# Nanobody mutations against a DUF1353 domain-containing protein

The target, a DUF1353 domain-containing protein from Rhodospirillales: MFLPSSAFRNVAFETPLRIERAIEAVRRDGARVEAILLAPYRVSFDWRNSRWSLTVPAGFKAAPSVPPALHGIVPFWGALFEASICHDYAYWTRCFDTDDSKGGRSHADALLASLMRSGGADFADTAEVYTAVNAFGGSHYFVNAYQPKNGLKLESGK

The starting nanobody, numbered sequentially along its chain: QVQLVESGGGSVQAGGSLRLSCVASGDTSGIYGMGWFRQAPGKEREGVAALNRDGGYSYYADSVKGRFTVSLDNAKNTVYLQMNSLKPEDTALYYCAAISVSRRGGIPRGFKRYWGQGTQVTVSA

In silico complex, binder last:
């Protein structure tokens, strides 16, 4: 299946990422919170022949599902970390589980890869992170429920 | 640790097909993903295709989508690259790669990359 480079194209980073570090914070799903957003973080992209944006809200307690041990071969800070905020939010909300969206987790993982590449990560690092979240991320995805108010928005007139 | 040995390279005319194989040996129980990279003369190594060990998720470079298919036979610890509709620009040394994970109590503790020695693919006009 050809997901990352064909599913999400023309990525634009609409806002800077503004965070504070979380110390000893744990989410209800048991995940260790790495950061709390101080402002909305917004990215936009082409998906399914339309322009979309995803806005991660201020106050979101980010607990990226990328295994920490992978940081030994893929730099965490930078393109991976920024992409992982959106990925974690997409897992938390299940925003890609729409009526026509079989495999919402697959779309969240593909978005992670597209954001990493657009943020400057090379193919090797991107492929490794993508395969890792595919392999290890299911327990983080399926414990959540779809949230209709989830920051994924079809952009009209643009 | 892990050794990767590629085979199946060779010369073919444009439009032809080749199937590359890569056999993993040694401590393969930790391998969770395998893939293919290539390097043409005078160019940097670039990624071609990768998949996770269960074969359910794959990732392709845009330049090979629709023409190349990566697959895995877990019983043989072998990853394949089926290359169809070959073009002269596919000429390169093709490398197998693997990512292994070490675990403790089911928790990933470390990741390591492994590379094969490469197999040459030459596509003539």
């Amino acid at each position: 299946m050809f997901l990352p480079s064909s599913a999400f194209r023309n990525v634009a980073f609409e806002t800077p990422l503004r965070i504070e570090r979380a110390i000893e914070a744990v989410r209800r799903d048991g995940a260790r919170v790495e950061a709390i957003l101080l402002a909305p973080y917004r990215v936009s992209f082409d998906w399914r022949n339309s322009r979309w944006s995803l806005t991660v809200p201020a106050g979101f307690k980010a607990a990226p599902s990328v295994p920490p041990a992978l940081h030994g071969i893929v730099p965490f800070w930078g393109a991976l970390f920024e992409a992982s905020i959106c990925h974690d939010y997409a897992y938390w909300t299940r925003c890609f589980d729409t009526d026509d969206s079989k495999g919402g987790r697959s779309h969240a993982d593909a978005l992670l890869a597209s954001l990493m590449r657009s943020g400057g990560a090379d193919f090797a690092d991107t492929a490794e992170v993508y395969t890792a979240v595919n392999a290890f991320g299911g327990s983080h995805y399926f414990v959540n429920a779809y949230q209709p108010k989830n920051g994924l928005k079809l952009e009209s007139g643009k | 640790q892990v050794q990767l040995v590629e085979s199946g390279g060779g010369s073919v005319q444009a439009g032809g097909s080749l199937r590359l194989s890569c056999v993993a040996s040694g401590d393969t129980s930790g391998i969770y993903g395998m893939g293919w990279f290539r390097q043409a003369p005078g160019k940097e190594r670039e990624g071609v295709a990768a998949l996770n060990r269960d074969g359910g998720y794959s990732y392709y470079a845009d330049s090979v989508k629709g023409r190349f298919t990566v697959s895995l036979d877990n019983a043989k610890n072998t990853v394949y690259l089926q290359m169809n509709s070959l073009k002269p620009e596919d000429t390169a040394l093709y490398y197998c790669a693997a990512i292994s994970v070490s675990r403790r109590g089911g928790i990933p503790r470390g990741f390591k990359r492994y590379w094969g020695q490469g197999t040459q693919v030459t596509v003539s006009a």

All structures and binding effects described here are computed predictions, and none has been measured.

## The CDR loops and the target surface

Problem 1. What verdict would you give the binder mutations Arg104Asp and Arg113Phe, both in CDR3?

Solution. Unfavourable; predicted binding goes down, and no reliable pose emerges. In the template (the best design so far), Arg113 forms salt bridges with target Asp125 and Glu128 and hydrogen-bonds to Ile73's backbone. Phenylalanine can do neither, a plausible cause. Arg104 has no lasting contact, though its charge reversal may also matter.

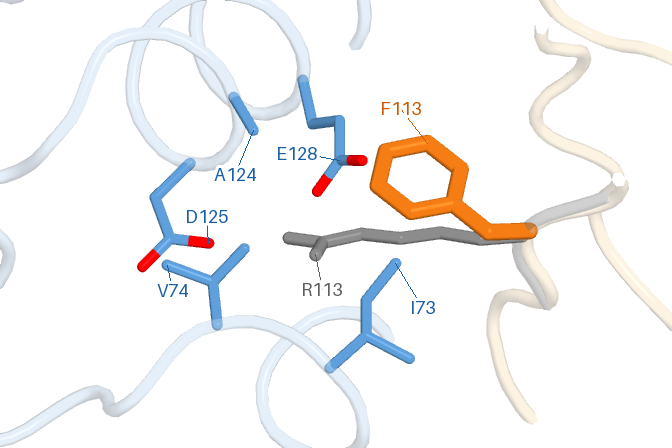
Arg113Phe overlaid on the template's pose near Ile73, Asp125 and Glu128, with the old side chain gray, the new one orange and target residues blue. The close-ups each come from a single predicted structure, whose polar contacts are dashed; some don't hold up in repeat predictions, and the text doesn't count them.

Problem 2. Briefly: Ser58Glu in CDR2 with Gly110Val in CDR3, and binding?

Solution. The pair is predicted to impair it, leaving the pose uncertain. Binder Ser58 only grazes target Tyr130, as Gly110 does Ala69, so these contacts do not explain the loss.

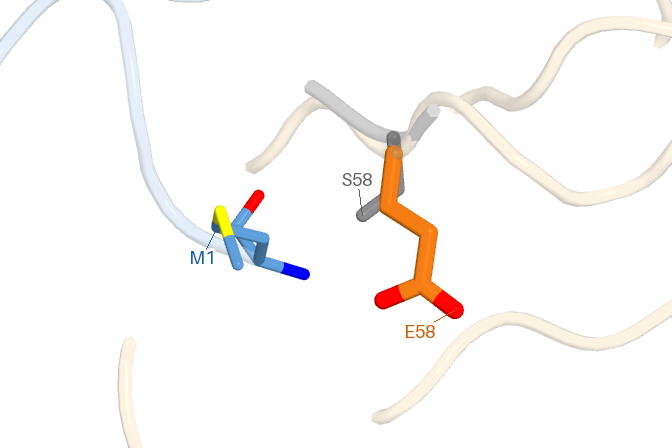
Ser58Glu overlaid on the template's pose, with target Met1.

Problem 3. Is the variant with Tyr59Val in CDR2 and Arg103Ile in CDR3 likely to gain or lose affinity?

Solution. It is predicted to lose affinity and cannot be placed reliably. Binder Tyr59 lies against target Phe123, Thr126, Ala127 and Tyr130, while Arg103 meets Phe136. Valine may be too short for that first patch, but either mutation could be responsible.

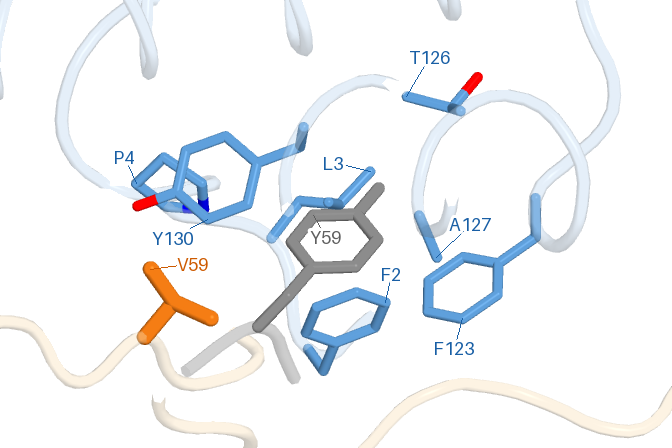
Tyr59Val with target Phe123, Thr126, Ala127 and Tyr130.

Problem 4. Say whether Tyr32Phe in CDR1 with Gly110Tyr raises binding.

Solution. It doesn't; predicted binding is about flat, and the template stays. Binder Phe32 gives up tyrosine's hydrogen bond to the backbone of target Glu128 but still rests on Thr131, Ala132 and Phe136, suggesting that the hydroxyl is dispensable. Tyr110, like glycine, merely brushes Ala69.

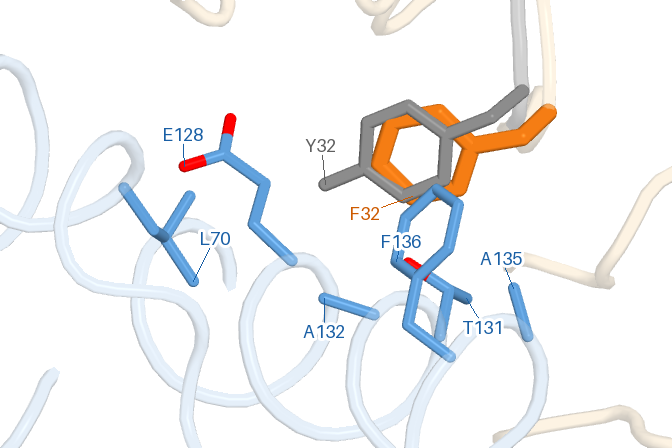
Tyr32Phe with target Glu128, Thr131, Ala132 and Phe136.

Problem 5. What verdict would you give Tyr59Thr with Gly110Thr?

Solution. Unfavourable; modelled binding goes down, with no dependable pose. Threonine offers little nonpolar surface to replace binder Tyr59's ring against target Phe123 and Tyr130. At 110, near target Ala69, tyrosine was tolerated, so bulk alone seems an unlikely problem, although branching near the backbone could be one.

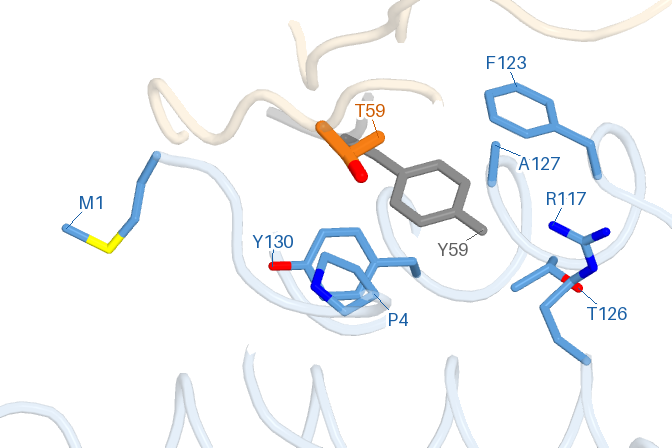
Tyr59Thr overlaid on the template's pose by target Phe123, Thr126, Ala127 and Tyr130.

Problem 6. Briefly: Tyr59Ile with the CDR3 mutation Pro108Tyr, and binding?

Solution. Together they impair predicted binding, and the pose is unresolved. Like valine and threonine, isoleucine branches at its first side-chain carbon, which may fit poorly by target Phe123. Replacing binder Pro108 also removes a rigid residue that touches target Pro67.

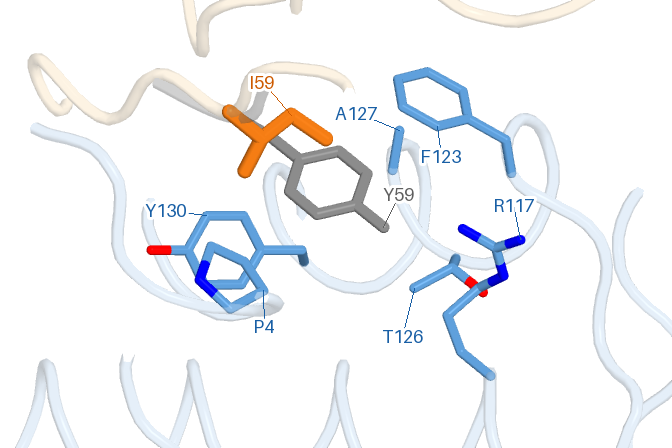
Tyr59Ile overlaid on the template's pose by target Phe123, Thr126, Ala127 and Tyr130.

## CDR2 and the neighbouring loops

Problem 7. Assess whether the CDR2 pair Ala50Gln and Ser58Phe is likely to gain or lose affinity.

Solution. A loss is predicted, without a trustworthy pose. Binder Ala50 and Ser58 only skim target Ala127 and Tyr130, respectively. Glutamine's polar amide may suit the surface around Ala127 poorly, but this step cannot separate the mutations.

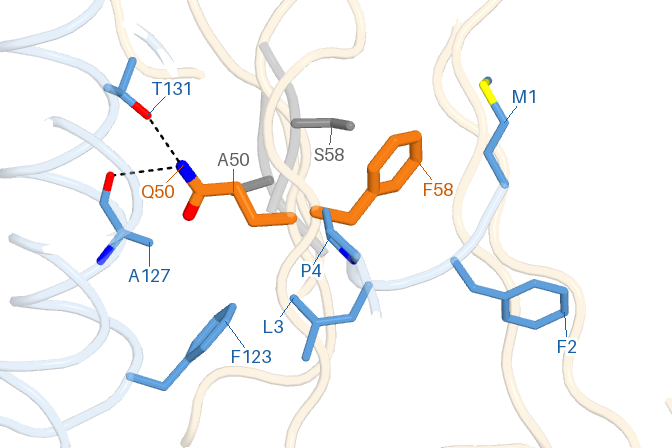
Ser58Phe and Ala50Gln with target Phe2, Phe123, Ala127 and Thr131.

Problem 8. Say whether Tyr32Trp with the CDR2 mutation Tyr57Arg raises binding.

Solution. It doesn't; it lowers predicted binding and leaves the placement in doubt. Tryptophan may be too large where binder Tyr32 meets target Thr131, Ala132 and Phe136. Arginine also puts a flexible, charged chain where Tyr57's ring touches target Asn134.

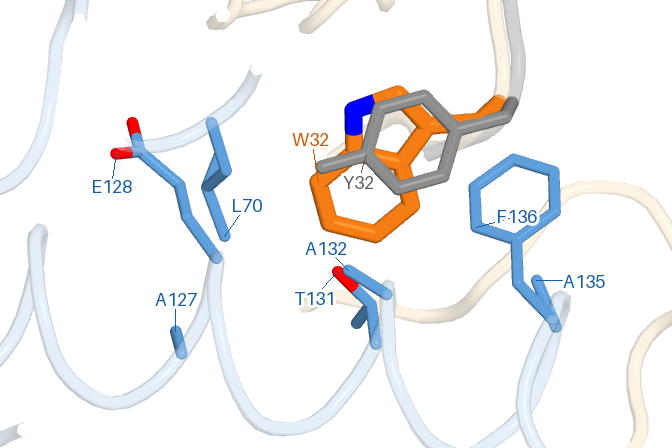
Tyr32Trp overlaid on the template's pose by target Glu128, Thr131, Ala132 and Phe136.

Problem 9. What verdict would you give Tyr32Phe with Pro108Glu?

Solution. Neutral; computed binding is roughly flat, so neither mutation is kept. Binder Phe32 again loses the hydrogen bond but holds the ring contacts, now including target Ala135. Glu108 loses proline's contact with target Pro67 and finds no steady replacement, so that contact appears nonessential.

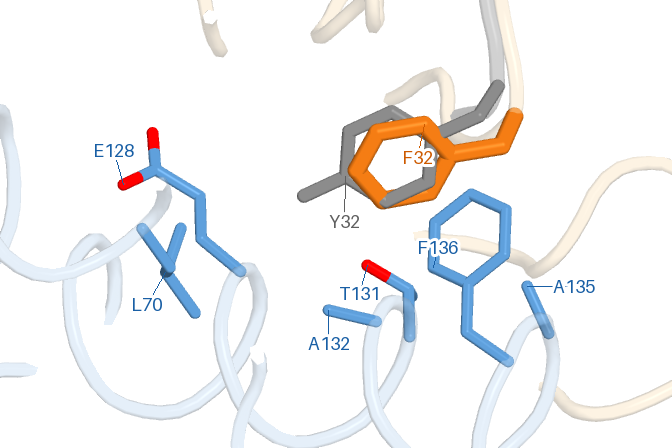
Tyr32Phe with target Thr131, Ala132, Ala135 and Phe136.

Problem 10. Briefly: Asn52His with Tyr59Glu, both in CDR2, and binding?

Solution. They are expected to impair it, and no clear pose is found. Glutamate brings a charge to the largely nonpolar patch around target Phe123 and Ala127, probably at a cost. Histidine may also crowd target Thr131, which binder Asn52 touches.

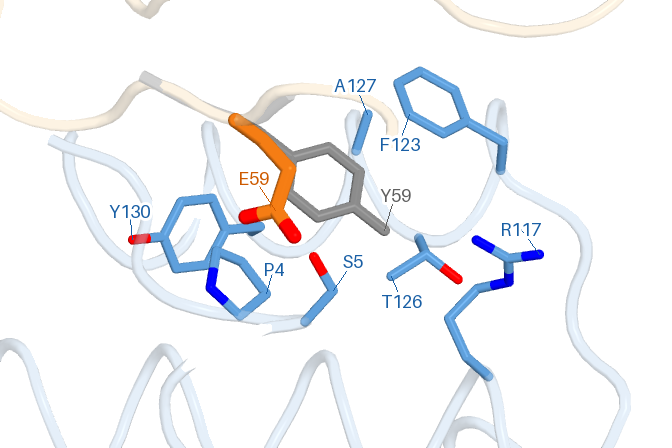
Tyr59Glu overlaid on the template's pose by target Arg117, Phe123, Ala127 and Tyr130.

Problem 11. Is the Asn52Thr and Arg113Phe variant likely to gain or lose affinity?

Solution. The prediction is a loss, with an uncertain pose. As in step 1, phenylalanine removes the charge that pairs with target Asp125 and Glu128. The repeat suggests that binder Arg113 matters, though Asn52Thr, beside target Thr131, may contribute.

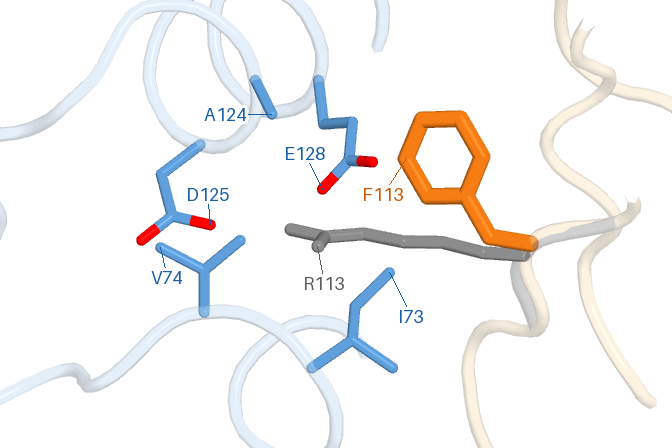
Arg113Phe overlaid on the template's pose by target Ile73, Asp125 and Glu128.

## The helical face around target Ala127 and Thr131

Problem 12. Say whether Ala50Met with Tyr59Leu raises binding.

Solution. It does in the prediction, and this variant becomes the template. Binder Met50 settles against target Phe123 and Ala127, where alanine scarcely reached Ala127. Leu59 keeps tyrosine's contacts with Phe123, Thr126, Ala127 and Tyr130.

Elsewhere, binder Asn52 gains a hydrogen bond to target Thr131 and Tyr57 reaches Pro4 and Ala7, while Tyr32 leaves Thr131, Ala132 and Phe136. Leucine branches farther out than valine, threonine or isoleucine and may fit better, especially alongside methionine. Neither mutation can be credited alone.

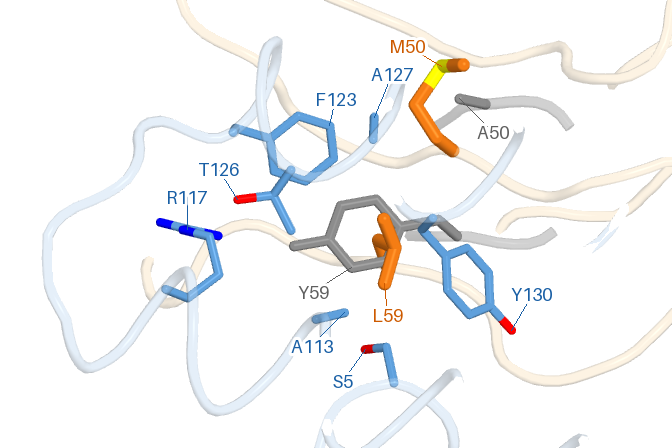
Tyr59Leu and Ala50Met with target Phe123, Thr126, Ala127 and Tyr130.

Problem 13. What verdict would you give Gly33Tyr in CDR1 with Asn52Met?

Solution. Strongly unfavourable; predicted binding falls a long way, and no reliable pose remains. In this template, binder Asn52 touches target Tyr130 and hydrogen-bonds to Thr131 and Asn134, bonds that methionine cannot replace. Gly33 lies just within reach of target Thr131, where a large ring may not fit.

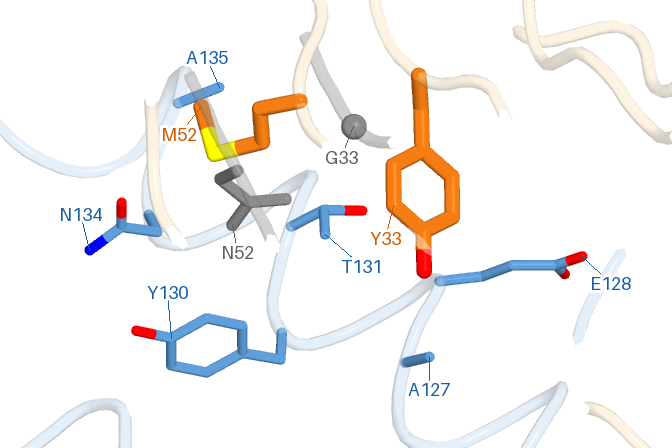
Asn52Met and Gly33Tyr with target Tyr130, Thr131 and Asn134.

Problem 14. Briefly: Met50Tyr with the CDR3 mutation Ile99Tyr, and binding?

Solution. They greatly improve predicted binding, and both join Leu59 in the template. Binder Tyr50 retains methionine's contacts with target Phe123 and Ala127, adds Tyr130 and hydrogen-bonds to Thr131. Tyr99 meets target Ala127, Glu128 and Thr131, as isoleucine did.

The pose shifts: binder Tyr57 gains target Ala113 and Tyr130, Leu59 reaches Arg117, and Asn52 loses its hold on Thr131 and Asn134. Broad rings may cover small Ala127 well, with Tyr50's hydroxyl taking over the bond to Thr131, but each mutation's share is unknown.

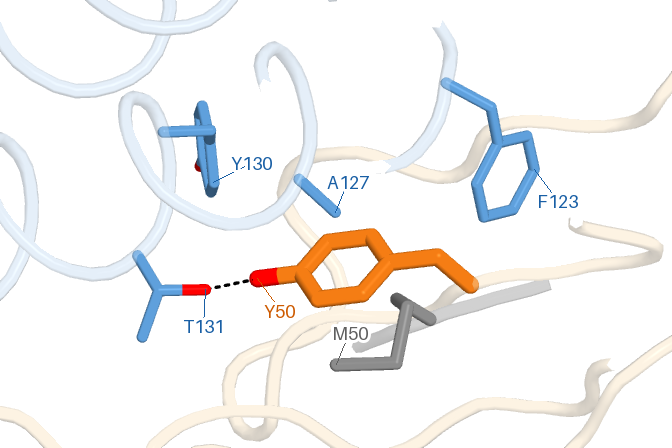
Met50Tyr with target Phe123, Ala127, Tyr130 and Thr131.

Problem 15. Assess whether Tyr50Gln with the CDR2 mutation Asp54Gly is likely to gain or lose affinity.

Solution. A large loss is predicted. Binder Gln50 keeps only target Ala127, giving up Phe123, Tyr130 and the hydrogen bond to Thr131. Gly54 loses aspartate's faint contacts with Tyr130 and Asn134.

The pose moves, and binder Tyr32 returns to target Glu128, Thr131 and Ala132, while Tyr57 leaves Ala110 and Ala113 and Leu59 leaves Arg117. Losing the ring at 50 is the likelier cause, although glycine could also loosen the loop.

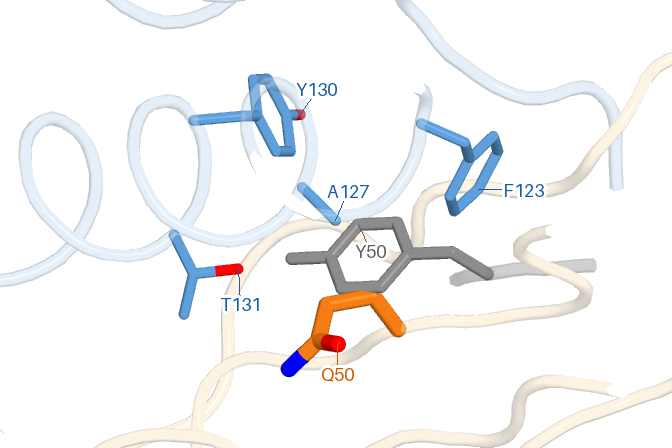
Tyr50Gln with target Phe123, Ala127, Tyr130 and Thr131.

## CDR3 and the flank of CDR2

Problem 16. Say whether Tyr57Trp with the CDR3 mutation Phe111His raises binding.

Solution. It doesn't; modelled binding is lower. Binder Trp57 keeps target Ala110, Ala113 and Tyr130 and adds Ala127, but Tyr50 loses Tyr130. His111 retains only Leu70, whereas phenylalanine also reached Glu128 and Thr131. Tryptophan may displace its neighbour, and the smaller, more polar histidine may fill its site less well.

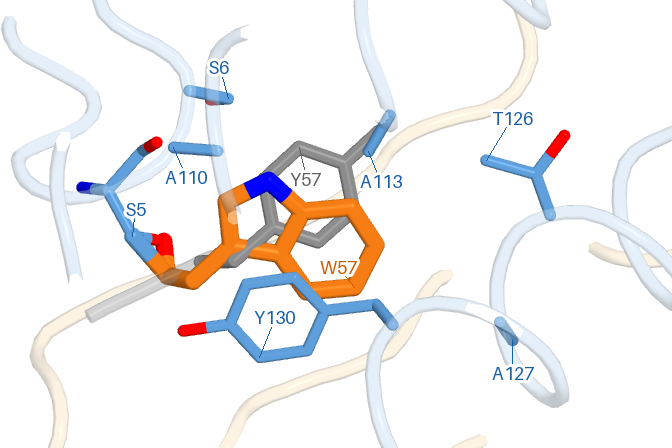
Tyr57Trp with target Ala110, Ala113, Ala127 and Tyr130.

Problem 17. What verdict would you give Tyr99Thr with Arg109Gly, both in CDR3?

Solution. Strongly unfavourable; predicted binding drops sharply. Binder Tyr99 covers target Ala127, Glu128 and Thr131, but threonine only grazes Glu128. Arg109 has no lasting contact, and glycine just brushes Ala69.

The pose shifts: binder Arg113 presses closer to target Glu128, but Phe111 loses that residue, Tyr50 loses Tyr130 and Leu59 loses Arg117. A large side chain at 99 probably supports the surrounding contacts, though added flexibility at 109 may contribute.

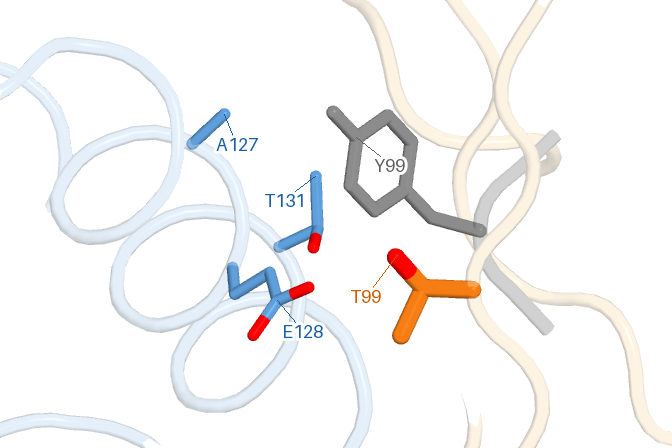
Tyr99Thr with target Ala127, Glu128 and Thr131.

## What this target wants from a binder

The best design is the template from step 14, carrying Ala50Tyr, Tyr59Leu and Ile99Tyr: QVQLVESGGGSVQAGGSLRLSCVASGDTSGIYGMGWFRQAPGKEREGVAYLNRDGGYSLYADSVKGRFTVSLDNAKNTVYLQMNSLKPEDTALYYCAAYSVSRRGGIPRGFKRYWGQGTQVTVSA

It is predicted to bind far better than the starting nanobody, and its modelled interface is confident.

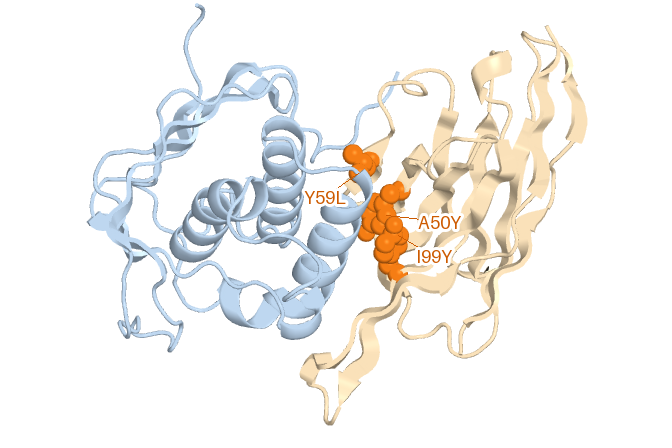
The final complex, with the target pale blue, the binder pale orange and side chains that differ from the start as orange spheres.

The predictions favour broad side chains covering the target's helical face from Phe123 to Phe136. At binder position 50, they favour tyrosine, whose ring spans target Phe123, Ala127 and Tyr130 and whose hydroxyl bonds to Thr131. They pair it with tyrosine at 99, over Ala127, Glu128 and Thr131, and leucine at 59, against Arg117, Phe123 and Thr126.

Around this core, they favour keeping binder Arg113 for its salt bridge to target Glu128, and the rings of Phe37, Tyr57 and Phe111 for packing. Binder positions 32 and 108 appear more forgiving, accepting phenylalanine and glutamate in the starting pose.

The predictions discourage glutamine at binder position 50, threonine at 99, charged or beta-branched residues at 59, and phenylalanine at 113. Every variant replacing Asn52 also fared worse. Because all mutations came in pairs, these preferences for individual positions remain inferences.